Reading a nanobody interface against a DUF1330 domain, one mutant at a time

The surface covered by the binder lies mostly on target helices, which contribute K63, E64, V67, R68, N71, M76, L79, Q80, A83 and E84. Strand residues S86 and R87 and loop residues T12 and P73 complete it. It is a mixed surface: V67, M76 and L79 offer greasy patches, while K63, E64, R68, E84 and R87 carry charge. A good binder has to satisfy both kinds of chemistry.

The target is a DUF1330 domain-containing protein from Pseudomonadota, and the binder is a nanobody, a single antibody domain. Structures and outcomes alike are computed here, and no experiment has confirmed which way any mutation shifts binding. Residues are numbered sequentially along each chain, not by an antibody scheme.

Target sequence: MAYLSVLAVTPTSEDWIPDYIGPANRLVAQYGGKYLARTSSHEQLEGPKDDAALRIVIEWPSKEAAVRFMNDPDYMPHLQARAEGSRSFHFLIEGKDDLA

Starting nanobody sequence: QVQLQESGGGLVQAGGSLRLSCAASGGTFDILNAAWFRQAPGKAREFAAGILGNSGVTDYEDSVKGRFTISRDNAKNTMYLQMNSLKPEDTAVYYCAALVQFYDEELGYPRERIYWGKGTQVTVSS

The two are predicted to dock like this:
Amino acid sequence: MAYLSVLAVTPTSEDWIPDYIGPANRLVAQYGGKYLARTSSHEQLEGPKDDAALRIVIEWPSKEAAVRFMNDPDYMPHLQARAEGSRSFHFLIEGKDDLA
Amino acid sequence: QVQLQESGGGLVQAGGSLRLSCAASGGTFDILNAAWFRQAPGKAREFAAGILGNSGVTDYEDSVKGRFTISRDNAKNTMYLQMNSLKPEDTAVYYCAALVQFYDEELGYPRERIYWGKGTQVTVSS
């Protein structure tokens, strides 16, 4: 069952970003994840104003994959750098339609 | 400053059980994600068990699956690792880590940081 990481990231500093991209790409791939989106090209169509700089969608093969990525010791320093250098939101959602 | 403190380690016979606790203190905060890691002598620190998100999504390293159970008590800001059917190979220093959210009064919005405990020794004898 696929799971989705849905992130909104607004950098508050930029020095960490070049060092983050490579490890993020590698570790997401290591756990079978796939970036479906990672882009500043997004439009807010409704709701209260929400000015994220970047929106990200990662597809995971399972929830266990997403959890292991988040807890990978090689990723955790990079997560810390993003947490200190940005306002970020991250939801892990199951890829299903409960109202179908 | 948030601090994580492990307790509950010790010496136990193979096949025995231990329950580790990780208590978070030092202000007003929420724990978003937490995990236990372990480090055997001469080896790298490795993930053992994690609990993430508001519903408590759990996962376990294959070698502990079925023997270890991670849980948390958000009212006490404490997480636990119940370790059953212990083996000599489980001998390690066990560390808790948590992604902690706190309100930054200067910025007017939440900030997040990873904190680590100092570790507690678990020794499983043959």

In the starting model, three binder framework residues, F37, F47 and W116, pack against the target around N71, P73 and M76. From CDR2, L52 packs on V67 and M70, V57 packs on K63, and D59 forms a salt bridge with R68 while sitting close to the like-charged E64. From CDR3, Y109 packs on R87, R111 hydrogen-bonds to the backbone of E84, R113 forms a salt bridge with E84, and I114 packs on M76, L79 and Q80. Each mutant below is compared with the parent sequence, meaning the best design so far. A mutant that ranks higher becomes the new parent; otherwise the parent stays.

The first mutant is R113K, in CDR3. It ranks about level with the parent sequence, which is kept. In the parent, binder R113 forms a salt bridge with target E84; K113 only grazes Q80 and E84. Lysine keeps the positive charge, which may be why the predicted cost of the weaker contact is negligible.

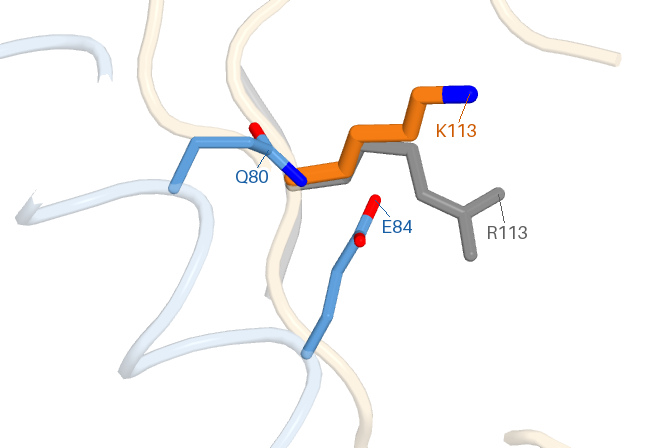
Close-up of R113K, with the old side chain in gray, the new one in orange and target residues Q80 and E84 in blue. These views use one predicted model apiece and draw its polar contacts as dashes; the text counts only contacts that most of the models share.

Next comes N33I, in CDR1. This mutant ranks lower, so the parent sequence stands. N33 makes only a slight contact with target M70, whereas the greasy I33 packs on it properly. Elsewhere, however, binder D59 loses its packing on V67 and R68. That loss may outweigh the local gain, a reminder that a better contact at the mutated position need not mean a better interface.

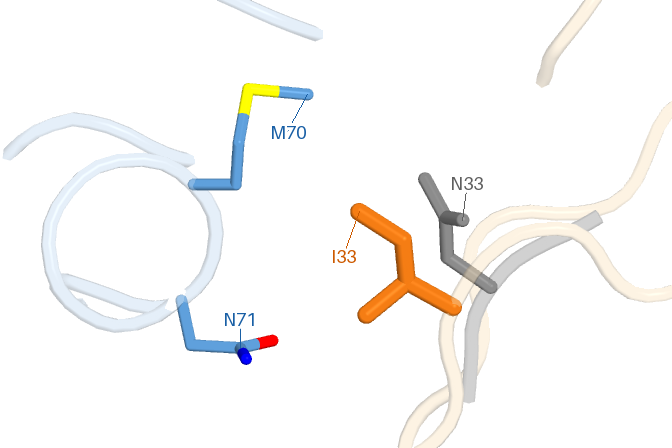
Close-up of N33I, with target residues M70 and N71.

I114S changes a CDR3 residue that packs on target M76, L79 and Q80. The calculation disfavors it strongly, and the parent sequence is unchanged. The model no longer places the mutant reliably on this surface, so there are no new contacts to interpret. A likely reason is that serine is too small and too polar to replace isoleucine beside M76 and L79.

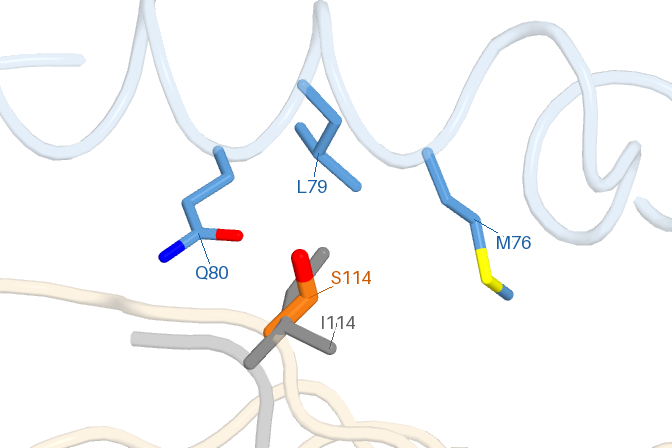
Close-up of I114S, with target residues M76, L79 and Q80.

L52E, in CDR2, puts an acid where a leucine packs on target V67 and M70. The predicted loss is large, and the mutation is not carried forward. Again the model gives no dependable placement. The probable explanation is simple: a negative charge is a poor substitute for a greasy side chain next to valine and methionine.

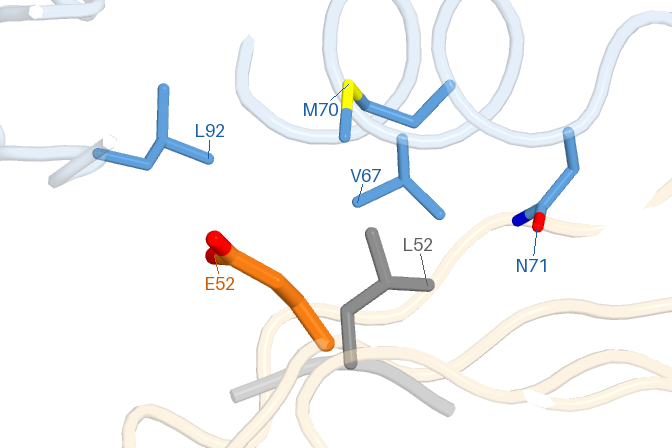
Close-up of L52E, with target residues V67, M70, N71 and L92.

E112I replaces an acidic CDR3 residue with a greasy one. It is far inferior by the score, and the parent sequence remains. E112 has only light contact with target A83 and S88, and the mutant has no trustworthy placement. Such modest contacts do not explain so large a predicted loss, so the cause is left open.

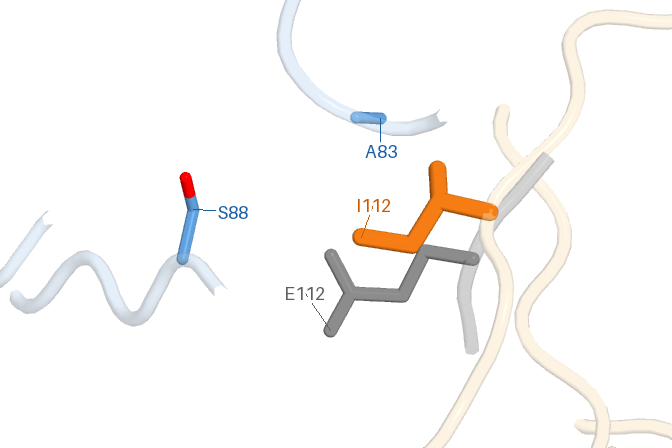
Close-up of E112I, with target residues A83 and S88.

The next mutant, V57Q/D59H/Y109A/I114A, changes two CDR2 and two CDR3 positions together. It ranks far lower, and none of its mutations is kept. In the parent sequence, V57 packs on K63, D59 pairs with R68, Y109 packs on R87, and I114 covers M76, L79 and Q80. The mutant cannot be placed with confidence. Cutting two large side chains down to alanine plausibly removes packing, but nothing here separates the four mutations.

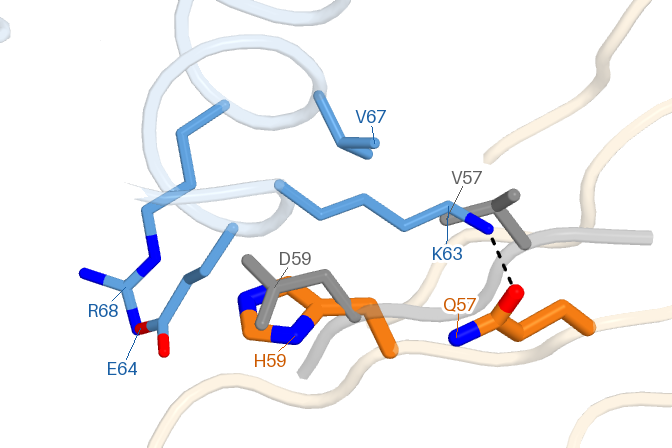
Close-up of D59H and V57Q, with target residues K63, E64, V67 and R68.

L107R changes a CDR3 leucine that has no lasting contact with the target. The mutant ranks higher and becomes the new parent sequence. The R107 side chain hydrogen-bonds to the backbone of target A83 and E84. Nearby, R111 exchanges its hydrogen bond to the E84 backbone for a salt bridge with E84, while I114 loses its packing on Q80. The likely benefit is that a long, polar side chain reaches the target where leucine did not.

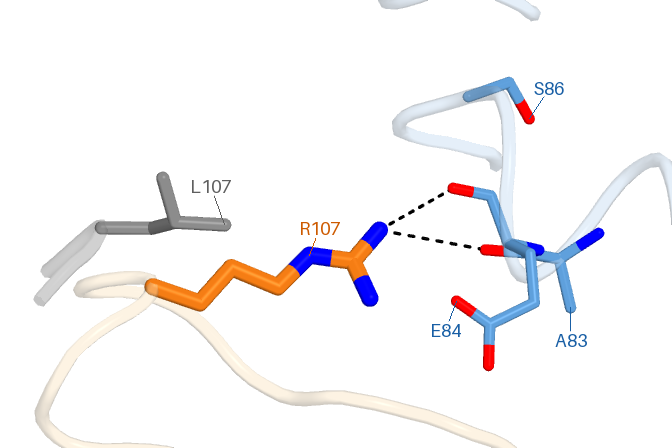
Close-up of L107R, with target residues A83, E84 and S86.

D30R/N33T/R107L/E112Q combines two CDR1 and two CDR3 mutations, one of which restores the original leucine at 107. There is a large predicted loss, and R107 stays in the parent sequence. L107 gives up the hydrogen bonds to A83 and E84, and R111 loses its salt bridge with E84. Q112 does gain a hydrogen bond to the backbone of S88, while neither R30 nor T33 makes a lasting contact. The lost polar contacts probably contribute, though the share of each mutation is unknown.

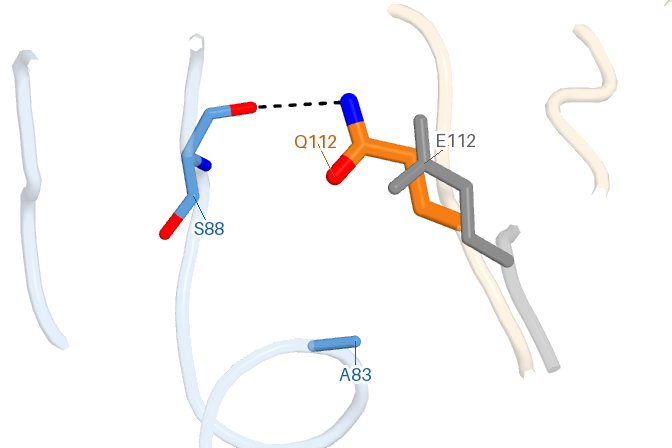
Close-up of E112Q, with target residues A83 and S88.

I114L is a conservative swap, one greasy side chain for another of the same size. Even so, it is strongly disfavored by the calculation, and I114 is retained. The isoleucine packs on M76 and L79, and its backbone hydrogen-bonds to Q80. L114 packs on M76 and Q80, losing both the L79 packing and that backbone bond. The different branching of leucine may fit this spot less well, although contacts shift at several other positions too.

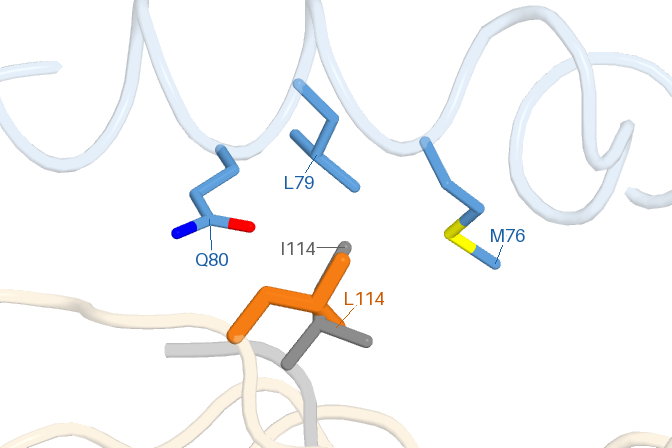
Close-up of I114L, with target residues M76, L79 and Q80.

T28D/F102Y/R107L/E112Q again removes the arginine at 107, now alongside different partners. The mutant is inferior by the score, and the parent sequence holds. Neither residue 28 nor residue 102 has a lasting target contact before or after mutation. L107 loses the hydrogen bonds to the backbone of A83 and E84, while Q112 gains one to the backbone of S88. Losing the arginine is a reasonable suspect, but the mutations arrive together and cannot be ranked.

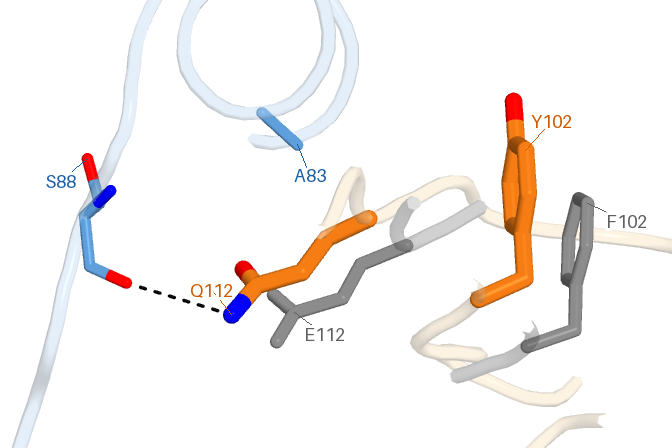
Close-up of E112Q and F102Y, with target residues A83 and S88.

V57T/D59N/Y109F/R113K changes two CDR2 and two CDR3 positions. It ranks higher, so all four mutations enter the parent sequence. T57 still packs on K63 and adds a hydrogen bond to it, but loses the packing on V67. N59 no longer has D59's salt bridge with R68, nor its like-charge clash with E64. F109 packs on T12 as well as R87, and K113 has only a light contact with Q80. Relief of the repulsion near E64 may help, but the gain belongs to the set, not to any one mutation.

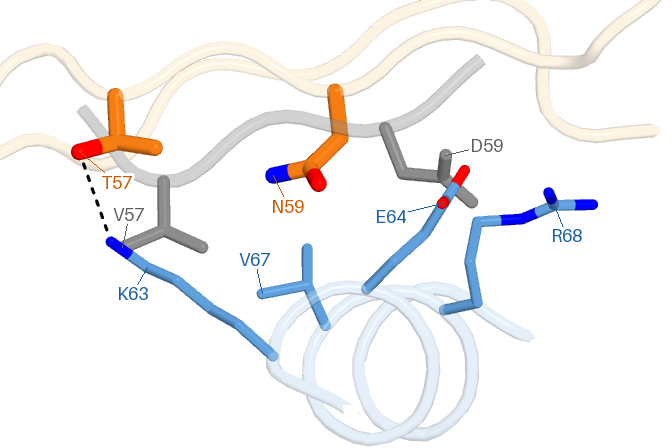
Close-up of D59N and V57T, with target residues K63, E64, V67 and R68.

A97Y/R107T/F109Y/R111N makes four changes in CDR3. The mutant ranks lower and is set aside. Y97 packs on M76, where A97 had only a glancing contact. Against that, T107 loses the hydrogen bonds to the backbone of A83, E84 and S86, Y109 no longer packs on T12, and N111 loses the salt bridge with E84. Replacing two arginines with shorter, uncharged residues probably hurts, but the mutations are not tested separately.

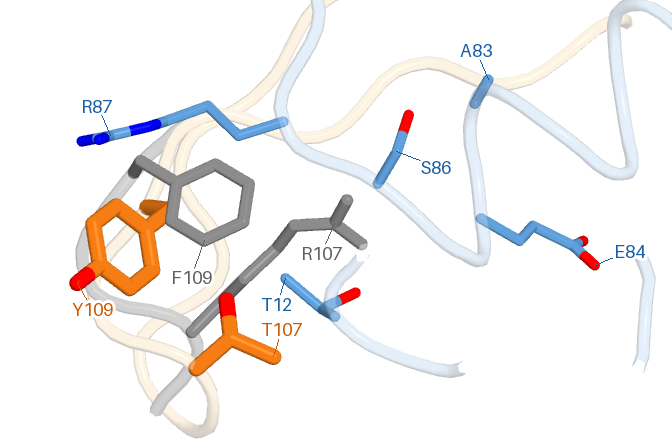
Close-up of F109Y and R107T, with target residues T12, A83, E84, S86 and R87.

A97G removes the small side chain at that same CDR3 position. The predicted change is negligible, and the parent sequence keeps its alanine. A97 merely brushes M76, and G97 has no lasting contact. With so little side chain to lose, a flat result is unsurprising.

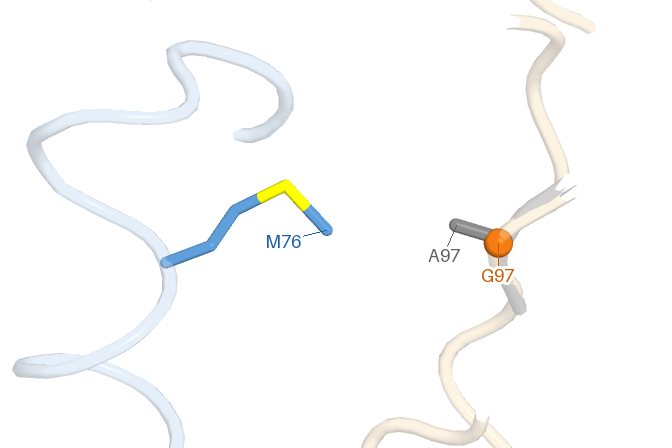
Close-up of A97G, with target residue M76.

E112Y places an aromatic residue at the acidic CDR3 position. The mutant ranks far below the parent sequence, which still carries E112. The glutamate touches Q80 and A83 only lightly, whereas Y112 packs on A83. By local contact alone this looks like an improvement, so the contacts do not explain the outcome.

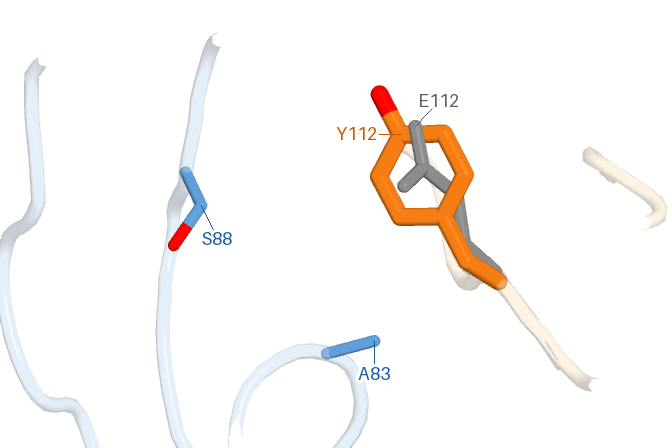
Close-up of E112Y, with target residues A83 and S88.

I114L returns, now in a parent sequence that carries the newer mutations at 57, 59, 109 and 113. Once more it ranks lower, though by less than before, and I114 stays. L114 keeps its packing on M76 and Q80 but loses the packing on L79 and the backbone hydrogen bond to Q80. This is the same local loss as in the earlier background, which strengthens the inference that isoleucine's shape suits this spot better.

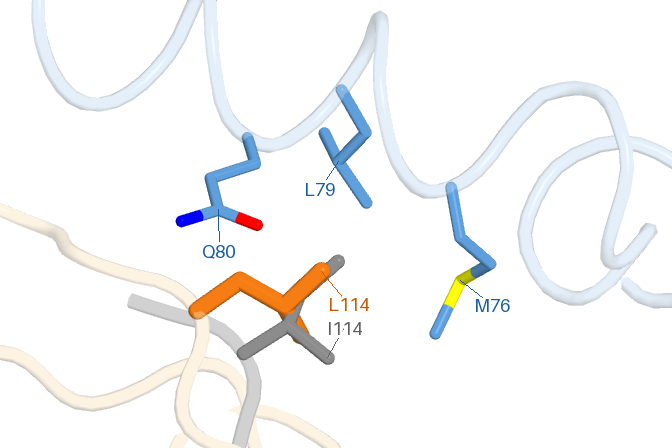
Close-up of I114L in the later background, with target residues M76, L79 and Q80.

E112W tries the largest aromatic residue at 112. It is heavily disfavored by the calculation, and the glutamate remains. W112 packs on L79 and A83, more than E112 manages with its light touches on Q80 and A83. As with tyrosine, added packing accompanies a large predicted loss, and the contacts do not say why.

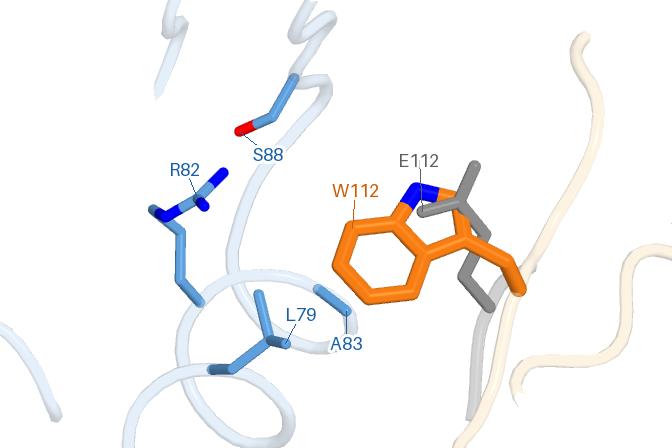
Close-up of E112W, with target residues L79, R82, A83 and S88.

T57W, in CDR2, exchanges a small polar residue for a large aromatic one. The mutant is superior by the score and becomes the parent sequence. T57 packs on K63 and hydrogen-bonds to it. W57 loses that hydrogen bond but packs on K63, E64 and V67, while N59 gives up its packing on V67. The broader aromatic surface probably more than repays what is lost.

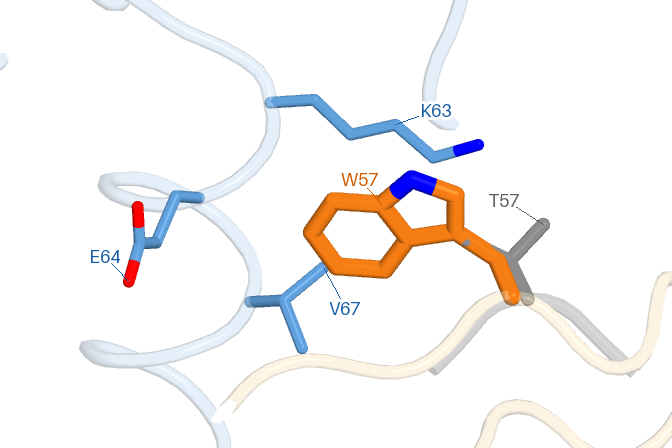
Close-up of T57W, with target residues K63, E64 and V67.

I114Y puts a larger aromatic residue at the CDR3 position that packs on M76 and L79. It ranks lower, and I114 is kept. Y114 preserves that packing and the backbone hydrogen bond to Q80, and its side chain adds hydrogen bonds to N71 and to the backbone of M70. Meanwhile, binder N33 loses its own hydrogen bond to N71. The contact list looks richer, yet the prediction is worse; tyrosine's extra bulk may be a poor fit here.

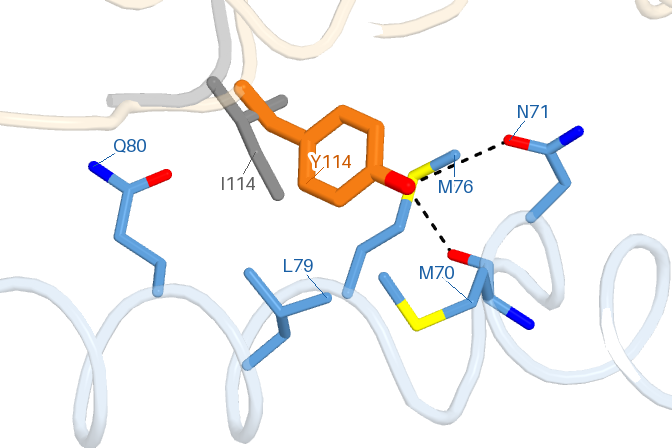
Close-up of I114Y, with target residues M70, N71, M76, L79 and Q80.

The overall best is therefore the parent sequence carrying V57W, D59N, L107R, Y109F and R113K relative to the start. It ranks far higher than the starting design, and its interface is modelled with confidence.

Final nanobody sequence: QVQLQESGGGLVQAGGSLRLSCAASGGTFDILNAAWFRQAPGKAREFAAGILGNSGWTNYEDSVKGRFTISRDNAKNTMYLQMNSLKPEDTAVYYCAALVQFYDEERGFPREKIYWGKGTQVTVSS

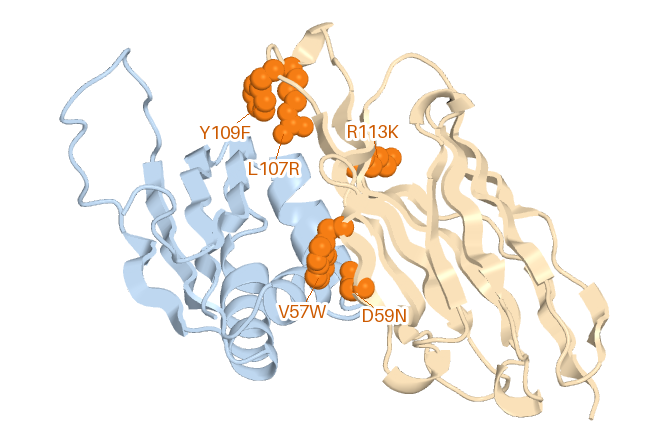
The whole final complex, with the target in pale blue, the binder in pale orange and the side chains that differ from the start as orange spheres.

What does this target want from a binder? The predictions favor greasy side chains facing its greasy patches. Position 114 is the clearest case: isoleucine outranks serine, leucine and tyrosine, each tested alone, and alanine also fails as part of a group. At 52, keep leucine against V67 and avoid an acid. The framework residues F37, F47 and W116 pack around N71 and M76 throughout, but they are never mutated, so their importance is inferred from contacts alone.

At 57, a broad aromatic residue over K63, E64 and V67 is favored, and tryptophan outranks threonine in a direct comparison. At 109, an aromatic residue near T12 and R87 looks suitable; phenylalanine appears in a favored group, while alanine and a return to tyrosine appear in disfavored ones.

Around E84, the predictions favor long, positively charged side chains. Arginine at 107 is supported by a test on its own, and every group that removes it ranks lower. R111 forms a salt bridge with E84, but its loss is tested only within a group. At 113, lysine does about as well as arginine. At 59, next to both E64 and R68, asparagine belongs to a favored group, though its own effect is not isolated.

Two positions call for restraint. Keep glutamate at 112: isoleucine, tyrosine and tryptophan all bring large predicted losses, and glutamine appears only in disfavored groups. Keep asparagine at 33 as well, since isoleucine ranks lower and threonine fails within a group. Position 97 tolerates glycine. The broadest lesson is that more contacts do not guarantee a better prediction, so each change should be judged by the whole interface, and then by experiment.